Antibody variants against glutaredoxin 3

The target was glutaredoxin 3 from Alphaproteobacteria, a small thiol redox protein.

Target sequence: MQIEIFTGPGCGYCERAKALLTRRGLDFRERDMSDPAVRAEFAERLPRQKAIPQIFIDGAHIGGFEDLEIRLG

The starting binder was this antibody Fv, numbered sequentially along each chain: VH: EVQLVESGGGLVQPGGSLRLSCAASGFSINNHIIHWVRQAPGKGLEWVAKIIAAVGATYYADSVKGRFTISADTSKNTAYLQMNSLRAEDTAVYYCSRANKSHGDYALAYWGQGTLVTVSS VL: DIQMTQSPSSLSASVGDRVTITCRASQDISNDLAWYQQKPGKAPKLLIYSASSLESGVPSRFSGSRSGTDFTLTISSLQPEDFATYYCQQNYDPDSLTFGQGTKVEIK

The predicted pose of the binder on its target:
């Protein structure tokens, strides 16, 4: 299982999402949008999305923190 | 069109039980988190419980832990609140609600019209 | 639990007035605060999410702001339909949401 999470500074739900993944023993790759290259990739992959966090599992976009909670509980 | 419709409220004696229903339409409850929020007459809003129907996870406010049980039947697209050992302070209008996933937070964007529970001798 | 202290508990205002309602969190909650409007006999209606983001269909005279743990709802020019009770709510703790006590806005 390959997990990517798009995050940014001052994002409380980003920290809660990472905590949930860690609590479940799941490794993830953090994509910090303070990096302009990451912001550009986010805009390309999710052009209508403004909210963070956004999570991909095995290349598939699953959504934000609510969707992660629905998947993992 | 997203709709939530509460039912099952009524008059009940202290120590009694009542089950509320939250019938959802326009979305699948298996893809969302359902919350219950209550409001005592003349008082403010109080969050009560949530359920993540897809995995069966439940969370409760301290004021109702051990007395209330939230559940879901995804085949009926309906969430339930089983209320046991009712007390006068449980008298309230009970709302079910859900967030809008596009907001990225748990601000409650959709609400039913509520169902009144009165706990009185 | 995260406590939300809302003030004032009530206010009287005239159509056209600028109205300001405040809410203070007992700890840092980031921007995870929502504002709701409620009219008698009706369900609450979401106005503002994420402290300052306007819900779809809500008039632009409503705005939200944050300074540290202090949050403000502003109605720039009060309209007759804005006489209602307003609640803030933190969702920083996704497993235990809490509301302020409410502010009733009444016609002067």
């Amino acid at each position: 299982m390959q997990i990517e999470i798009f995050t940014g500074p001052g994002c409380g739900y980003c920290e809660r999402a990472k905590a949930l993944l860690t609590r479940r023993g799941l490794d993830f790759r953090e994509r910090d949008m303070s990096d302009p290259a990451v912001r550009a990739e986010f805009a390309e992959r999710l052009p209508r999305q403004k909210a963070i966090p956004q999570i991909f599992i095995d290349g598939a976009h699953i959504g934000g923190f609510e969707d992660l909670e629905i998947r993992l509980g | 069109e997203v709709q939530l419709v509460e039912s099952g409220g009524g008059l009940v004696q202290p120590g009694g039980s009542l089950r509320l229903s939250c019938a959802a339409s326009g979305f699948s409850i298996n893809n969302h988190i359902i919350h219950w929020v209550r409001q005592a007459p003349g008082k403010g809003l109080e969050w009560v419980a949530k359920i993540i129907a897809a995995v069966g996870a439940t969370y409760y406010a301290d004021s109702v832990k051990g007395r209330f049980t939230i559940s879901a039947d995804t085949s009926k697209n309906t969430a339930y609140l089983q209320m046991n050992s009712l007390r006068a302070e449980d008298t309230a209008v009970y709302y079910c609600s859900r967030a809008n996933k596009s907001h990225g937070d748990y601000a409650l964007a959709y609400w039913g019209q509520g169902t009144l529970v009165t706990v009185s001798s | 639990d995260i406590q939300m202290t809302q003030s004032p508990s009530s206010l009287s205002a005239s159509v056209g007035d600028r109205v300001t309602i405040t809410c203070r969190a007992s700890q840092d909650i980031s921007n995870d605060l929502a504002w709701y409007q409620q009219k008698p006999g009706k369900a609450p209606k979401l106005l503002i999410y994420s402290a300052s983001s306007l819900e779809s269909g809500v008039p632009s005279r409503f705005s939200g702001s944050r300074s540290g743990t202090d949050f403000t709802l502003t109605i720039s020019s009060l309209q007759p339909e804005d006489f209602a009770t307003y609640y803030c709510q933190q969702n920083y703790d996704p497993d235990s949401l809490t509301f302020g006590q409410g502010t009733k806005v009444e016609i002067k």

The site on the target took in G10 to Y13 and R16, the loop around A51, and the stretch from F65 to the final residue, G73, with R24 nearby. All complexes were modeled, and the binding outcomes are predictions drawn from them, not measurements. Each variant was built on and compared with the incumbent, the best design up to that point.

The first variant combined heavy-chain D105S and Y106W in CDR-H3. D105 had rested against target Y13, while Y106 lay on target F65 and E66 and hydrogen-bonded to E69. Predicted binding was far weaker, and the model could not place the antibody reliably. The bulkier indole may have fitted poorly, but neither swap was isolated.

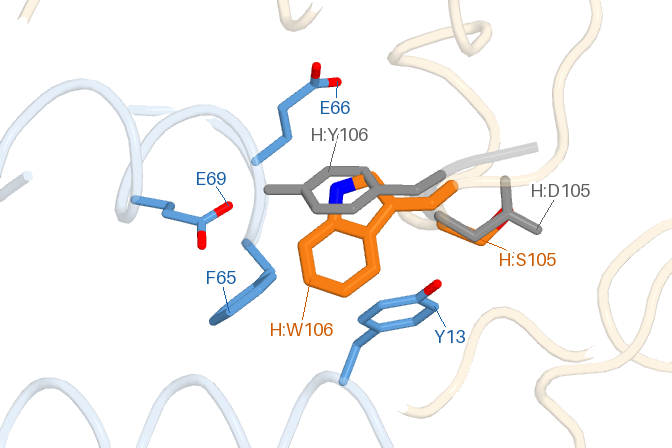
Heavy-chain D105S and Y106W with target Y13, F65, E66 and E69, showing old side chains in gray, new ones in orange and target residues in blue. These views use one predicted model apiece and draw its polar contacts as dashes; only those that persist from model to model count as bonds in the text.

Next came heavy-chain I52V with light-chain S30Y. The isoleucine had packed against target E69 and I70, and the serine had hydrogen-bonded to the backbone of target G10. This variant was predicted to bind more tightly and became the incumbent. Valine kept the isoleucine's contacts, the new tyrosine covered target G10 and G12, and light-chain Y92 also reached G12. Glycines leave backbone exposed for a ring to lie on, which may have helped, though the swaps share the credit.

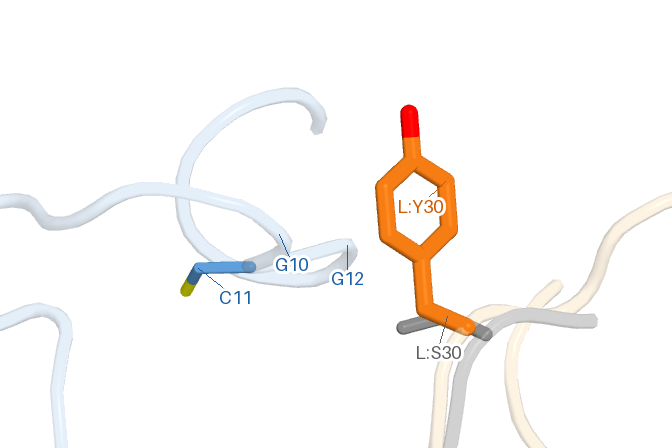
Light-chain S30Y with target G10, C11 and G12.

Light-chain D32E lengthened an aspartate in CDR-L1 that sat against target Y13. The variant was predicted to bind far more weakly and had no dependable pose. Since the charge was unchanged, the extra length was the likely problem.

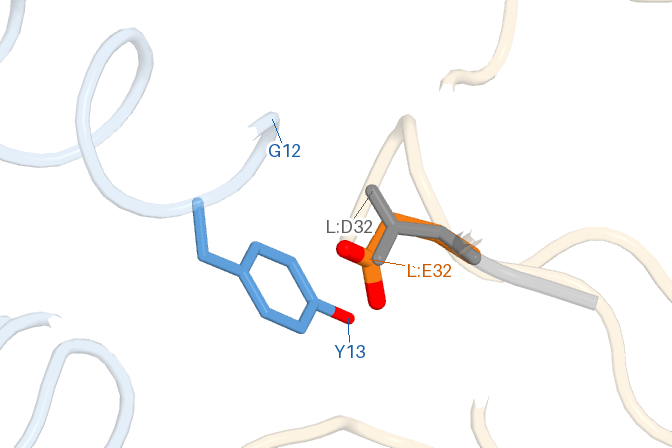
Light-chain D32E with target G12 and Y13.

Heavy-chain Y59F was paired with light-chain D93A. The tyrosine had only grazed target E69 and G73, and the aspartate had brushed target R16. Modeled binding was much weaker, with no trustworthy placement. Such faint contacts did not explain the loss.

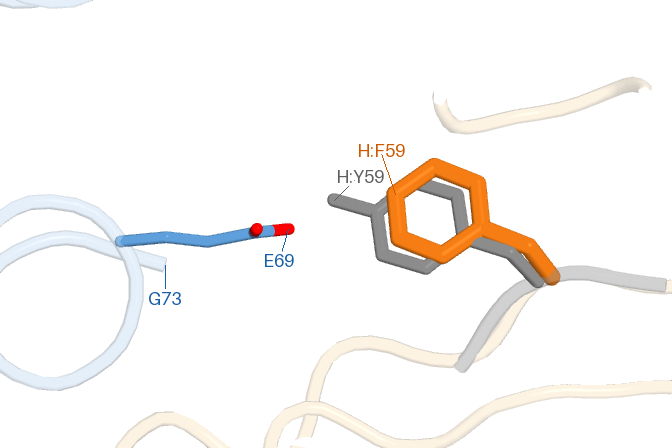
Heavy-chain Y59F, laid onto the incumbent's pose, with target E69 and G73.

Light-chain D32N and D95N replaced aspartates with amides, the former against target Y13 and the latter near the like charge of target E69. Predicted binding was about the same, so the incumbent stayed. N32 still packed on Y13 and N95 skimmed E69, but light-chain N91 lost its side-chain hydrogen bond to Y13. That loss may have offset any relief from repulsion.

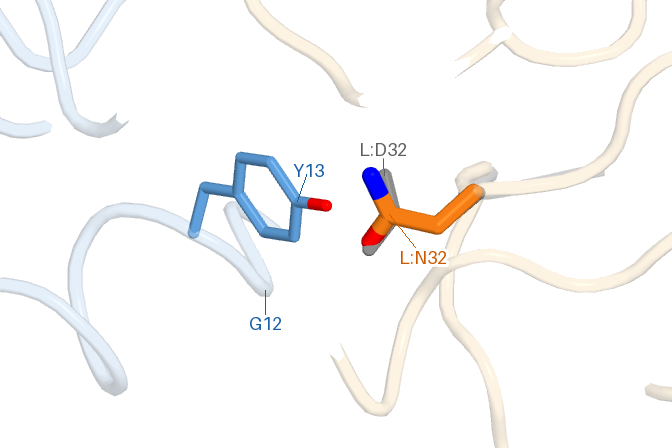
Light-chain D32N with target G12 and Y13.

Light-chain Y30E and Y92G removed the rings lying on target G10 and G12 and on target G12 and R16, respectively. The variant was predicted to bind about as tightly as the incumbent and was not kept. E30 still covered the glycines, and G92 made a backbone hydrogen bond to R16. In this combination, neither ring appeared essential.

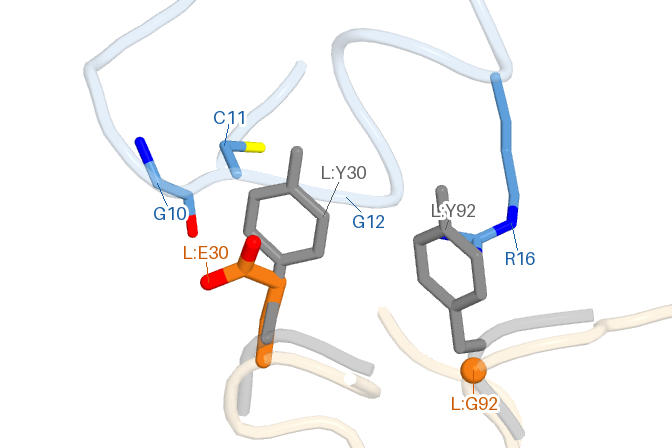
Light-chain Y30E and Y92G with target G10, C11, G12 and R16.

Heavy-chain H32L went in with light-chain Y30F. The histidine had been in marginal contact with target E66 and I70, and the tyrosine lay over target G10 and G12. The prediction was for far weaker binding, and the complex could not be modeled with confidence. Position 30 had just tolerated glutamate, which casts some suspicion on H32L, but the swaps were not separated.

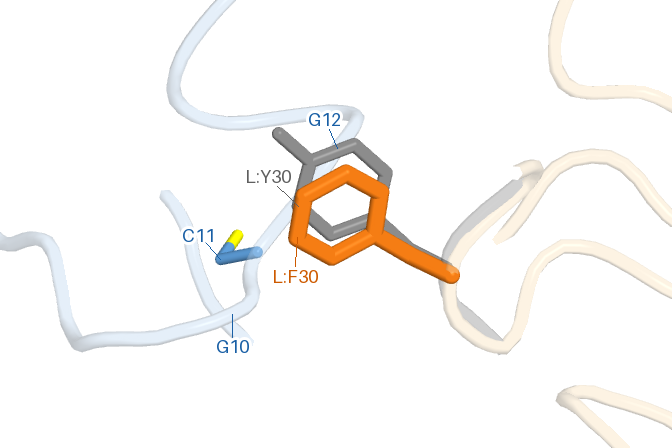
Light-chain Y30F, laid onto the incumbent's pose, with target G10, C11 and G12.

Heavy-chain V55R changed a CDR-H2 valine at the fringe of target E69, I70, R71 and G73. This variant was predicted to bind far more tightly and took over as incumbent. The arginine packed on G73 and hydrogen-bonded to the backbone of E69, I70 and G73. Carbonyls at the end of a helix lack their usual partners, so a long, positive donor probably suited them well enough to outweigh the like charge of nearby target R24.

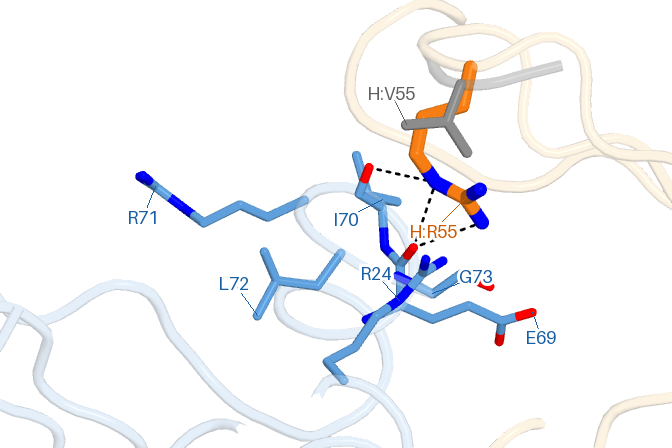
Heavy-chain V55R with target R24 and E69 through G73.

Light-chain N91M replaced a CDR-L3 asparagine that held target Y13 through both backbone and side-chain hydrogen bonds. Predicted binding became far weaker. The backbone bond survived and heavy-chain Y106 gained packing on Y13, but the side-chain bond was gone. Methionine's greater length and lack of a donor probably both counted against it.

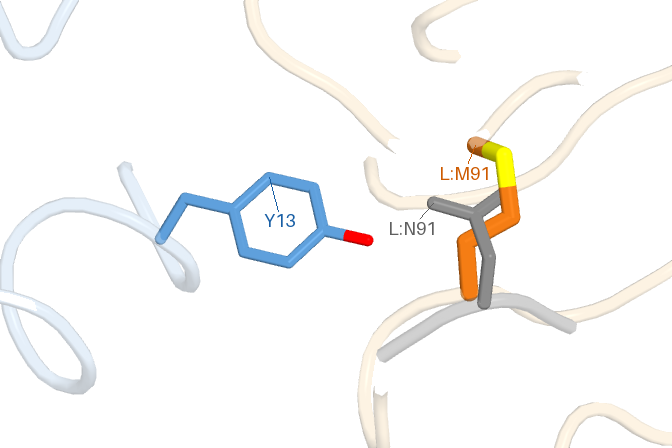
Light-chain N91M with target Y13.

Heavy-chain G104L added a side chain where glycine had lightly touched target Y13, A51 and I52. The variant was predicted to bind more weakly. Leucine packed on target A51 and I52, yet heavy-chain I33 lost its backbone hydrogen bond to target E66. The added bulk may have nudged the heavy chain out of position.

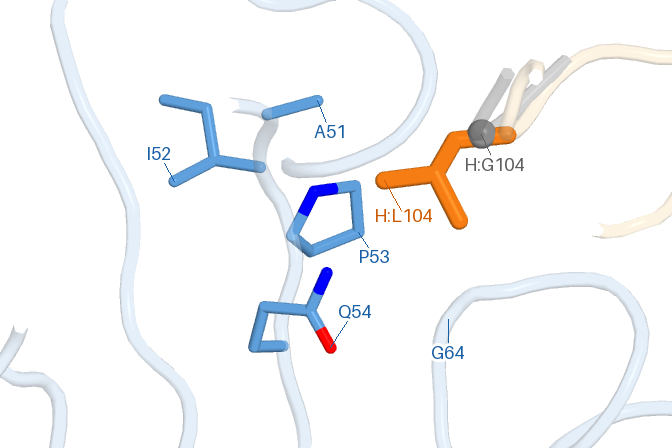
Heavy-chain G104L with target A51, I52, P53, Q54 and G64.

Heavy-chain G104Y put a ring on that same lightly engaged glycine. Binding was predicted to be far weaker. Tyrosine hydrogen-bonded to target Q49 and packed on Q49, A51, Q54, G63 and G64. However, heavy-chain I33 again lost its bond to target E66, while heavy-chain V52 and K101 lost packing on target E69 and D67, respectively. As with leucine, new contacts seemed to come at the expense of the grip on the helix.

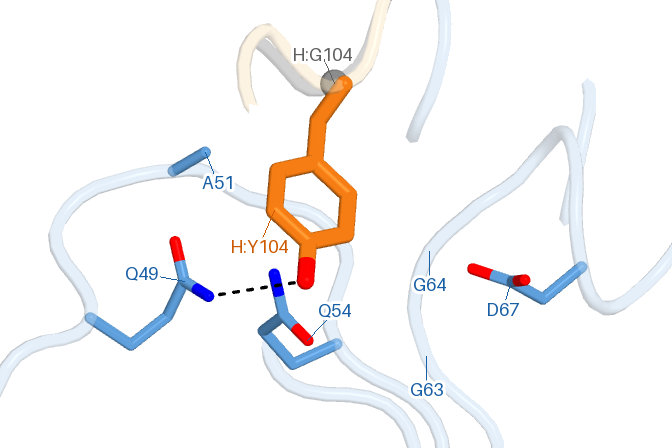
Heavy-chain G104Y with target Q49, A51, Q54, G63, G64 and D67.

Heavy-chain Y59K and Y106M followed. Y59 had grazed target E69 and G73, while Y106 packed on target F65 and E66, hydrogen-bonded to E69 and made a backbone bond to Y13. The pair was predicted to bind more weakly. Lysine found no lasting partner, and methionine packed on Y13 and E66 without the hydrogen bonds or the F65 contact. Heavy-chain V52 also left E69, though light-chain P94 gained contact with Y13. Losing the tyrosine at 106 was a plausible cause, but it was not isolated.

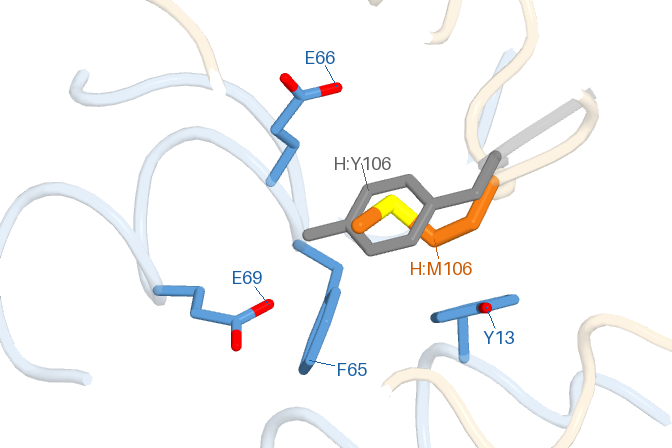
Heavy-chain Y106M with target Y13, F65, E66 and E69.

Heavy-chain R55I exchanged the arginine bonded to the backbone of target E69, I70 and G73 for a branched hydrocarbon. Weaker binding was predicted. Isoleucine kept only the packing on G73. Like the original valine, it could not donate hydrogen bonds, which suggested that these were the source of arginine's advantage.

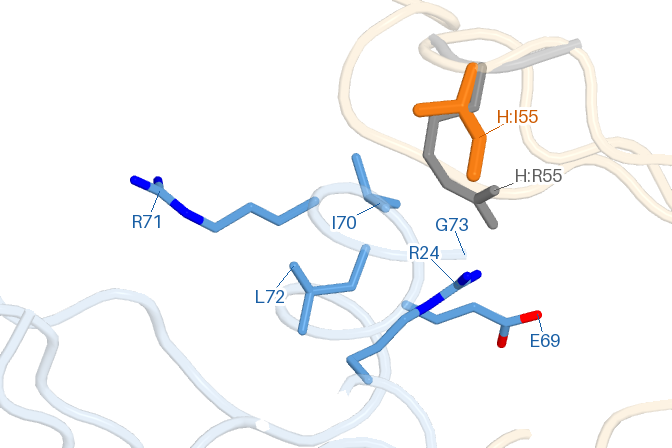
Heavy-chain R55I with target R24 and E69 through G73.

Light-chain N91Y placed an aromatic residue where asparagine had hydrogen-bonded to target Y13. The variant was predicted to bind much more weakly, and its placement was uncertain. Together with the methionine result, this suggested room for only a compact polar side chain.

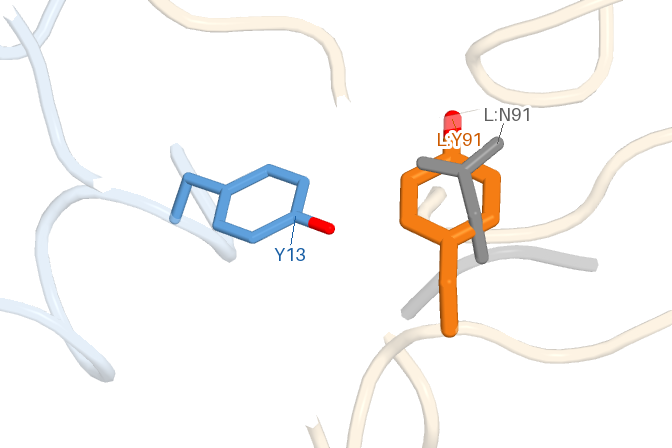
Light-chain N91Y with target Y13.

Light-chain Y30Q and Y92L replaced the tyrosine over target G10 and G12 and the one that packed on G12 and R16 while bonding to R16 through its backbone. Modeled binding was far weaker. Q30 hydrogen-bonded to the backbone of G12, L92 kept only the bond to R16, and light-chain P94 picked up target Y13. Lost packing over the glycines may have mattered, since the tolerated glutamate and glycine pair had preserved some, though on an earlier incumbent.

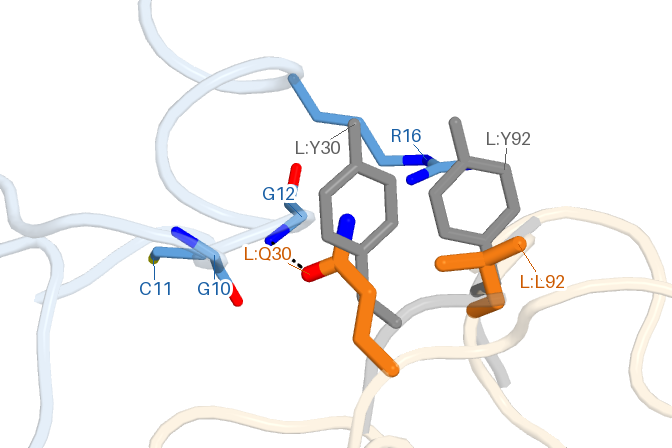
Light-chain Y30Q and Y92L with target G10, C11, G12 and R16.

Heavy-chain Y106F removed just the hydroxyl from the tyrosine that lay on target F65 and E66 and bonded to E69 and Y13. This variant was predicted to bind far more weakly. The ring packed on Y13, F65 and E66, and light-chain P94 gained contact with Y13, but the hydrogen bonds disappeared. The hydroxyl's link to E69 therefore looked important, consistent with the tryptophan and methionine variants.

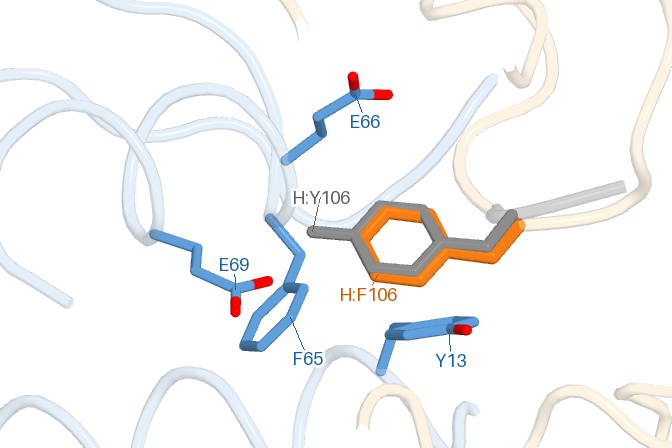
Heavy-chain Y106F with target Y13, F65, E66 and E69.

Heavy-chain D105P replaced the aspartate resting on target Y13. Predicted binding was much weaker. Proline still touched Y13, but heavy-chain Y106 traded its backbone bond to Y13 for packing. Heavy-chain V52 lost contact with target E69, and heavy-chain R55 lost its bond to target G73. Proline's constrained backbone may have reshaped CDR-H3 and shifted the wider interface.

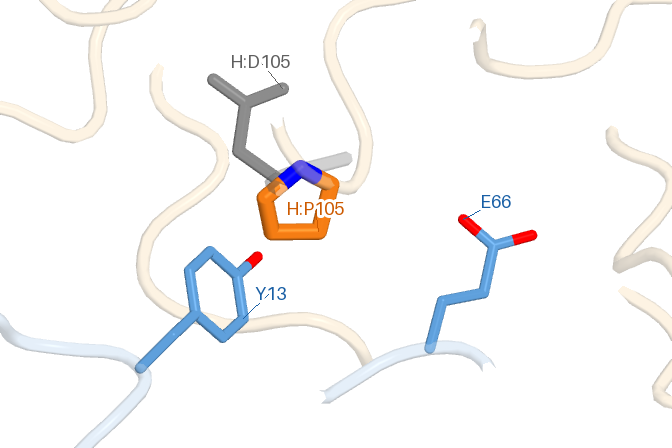
Heavy-chain D105P with target Y13 and E66.

The best design carried heavy-chain I52V and V55R with light-chain S30Y. It had a confidently modeled interface and was predicted to bind far more tightly than the start.

Final sequence: VH: EVQLVESGGGLVQPGGSLRLSCAASGFSINNHIIHWVRQAPGKGLEWVAKIVAARGATYYADSVKGRFTISADTSKNTAYLQMNSLRAEDTAVYYCSRANKSHGDYALAYWGQGTLVTVSS VL: DIQMTQSPSSLSASVGDRVTITCRASQDIYNDLAWYQQKPGKAPKLLIYSASSLESGVPSRFSGSRSGTDFTLTISSLQPEDFATYYCQQNYDPDSLTFGQGTKVEIK

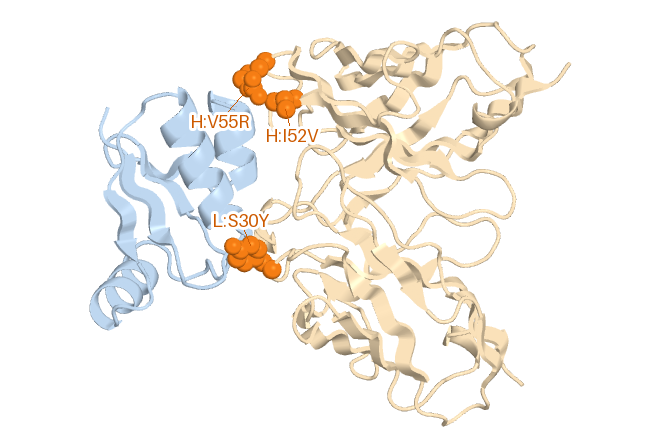
The final complex, with the target in pale blue, the binder in pale orange and the changed side chains as orange spheres.

The predictions favored a firm polar hold on the target's last helix. That meant arginine at heavy-chain 55 for the backbone of target E69, I70 and G73, and tyrosine at heavy-chain 106, with its ring on target F65 and E66 and its hydroxyl toward E69. Heavy-chain K50 and K101 formed salt bridges to target E69 and D67, and heavy-chain I33 bonded to E66, though none of these was varied. Around target Y13, the models favored short polar residues: asparagine at light-chain 91 and aspartate at light-chain 32, which also paired with target R16, or perhaps asparagine there. Packing over target G10 and G12 from light-chain 30 appeared useful without strictly requiring a ring. The predictions argued against bulk at heavy-chain 104, proline at heavy-chain 105, longer side chains at light-chain 32 or 91, and giving up the hydrogen bonds at heavy-chain 55 and 106 for packing alone.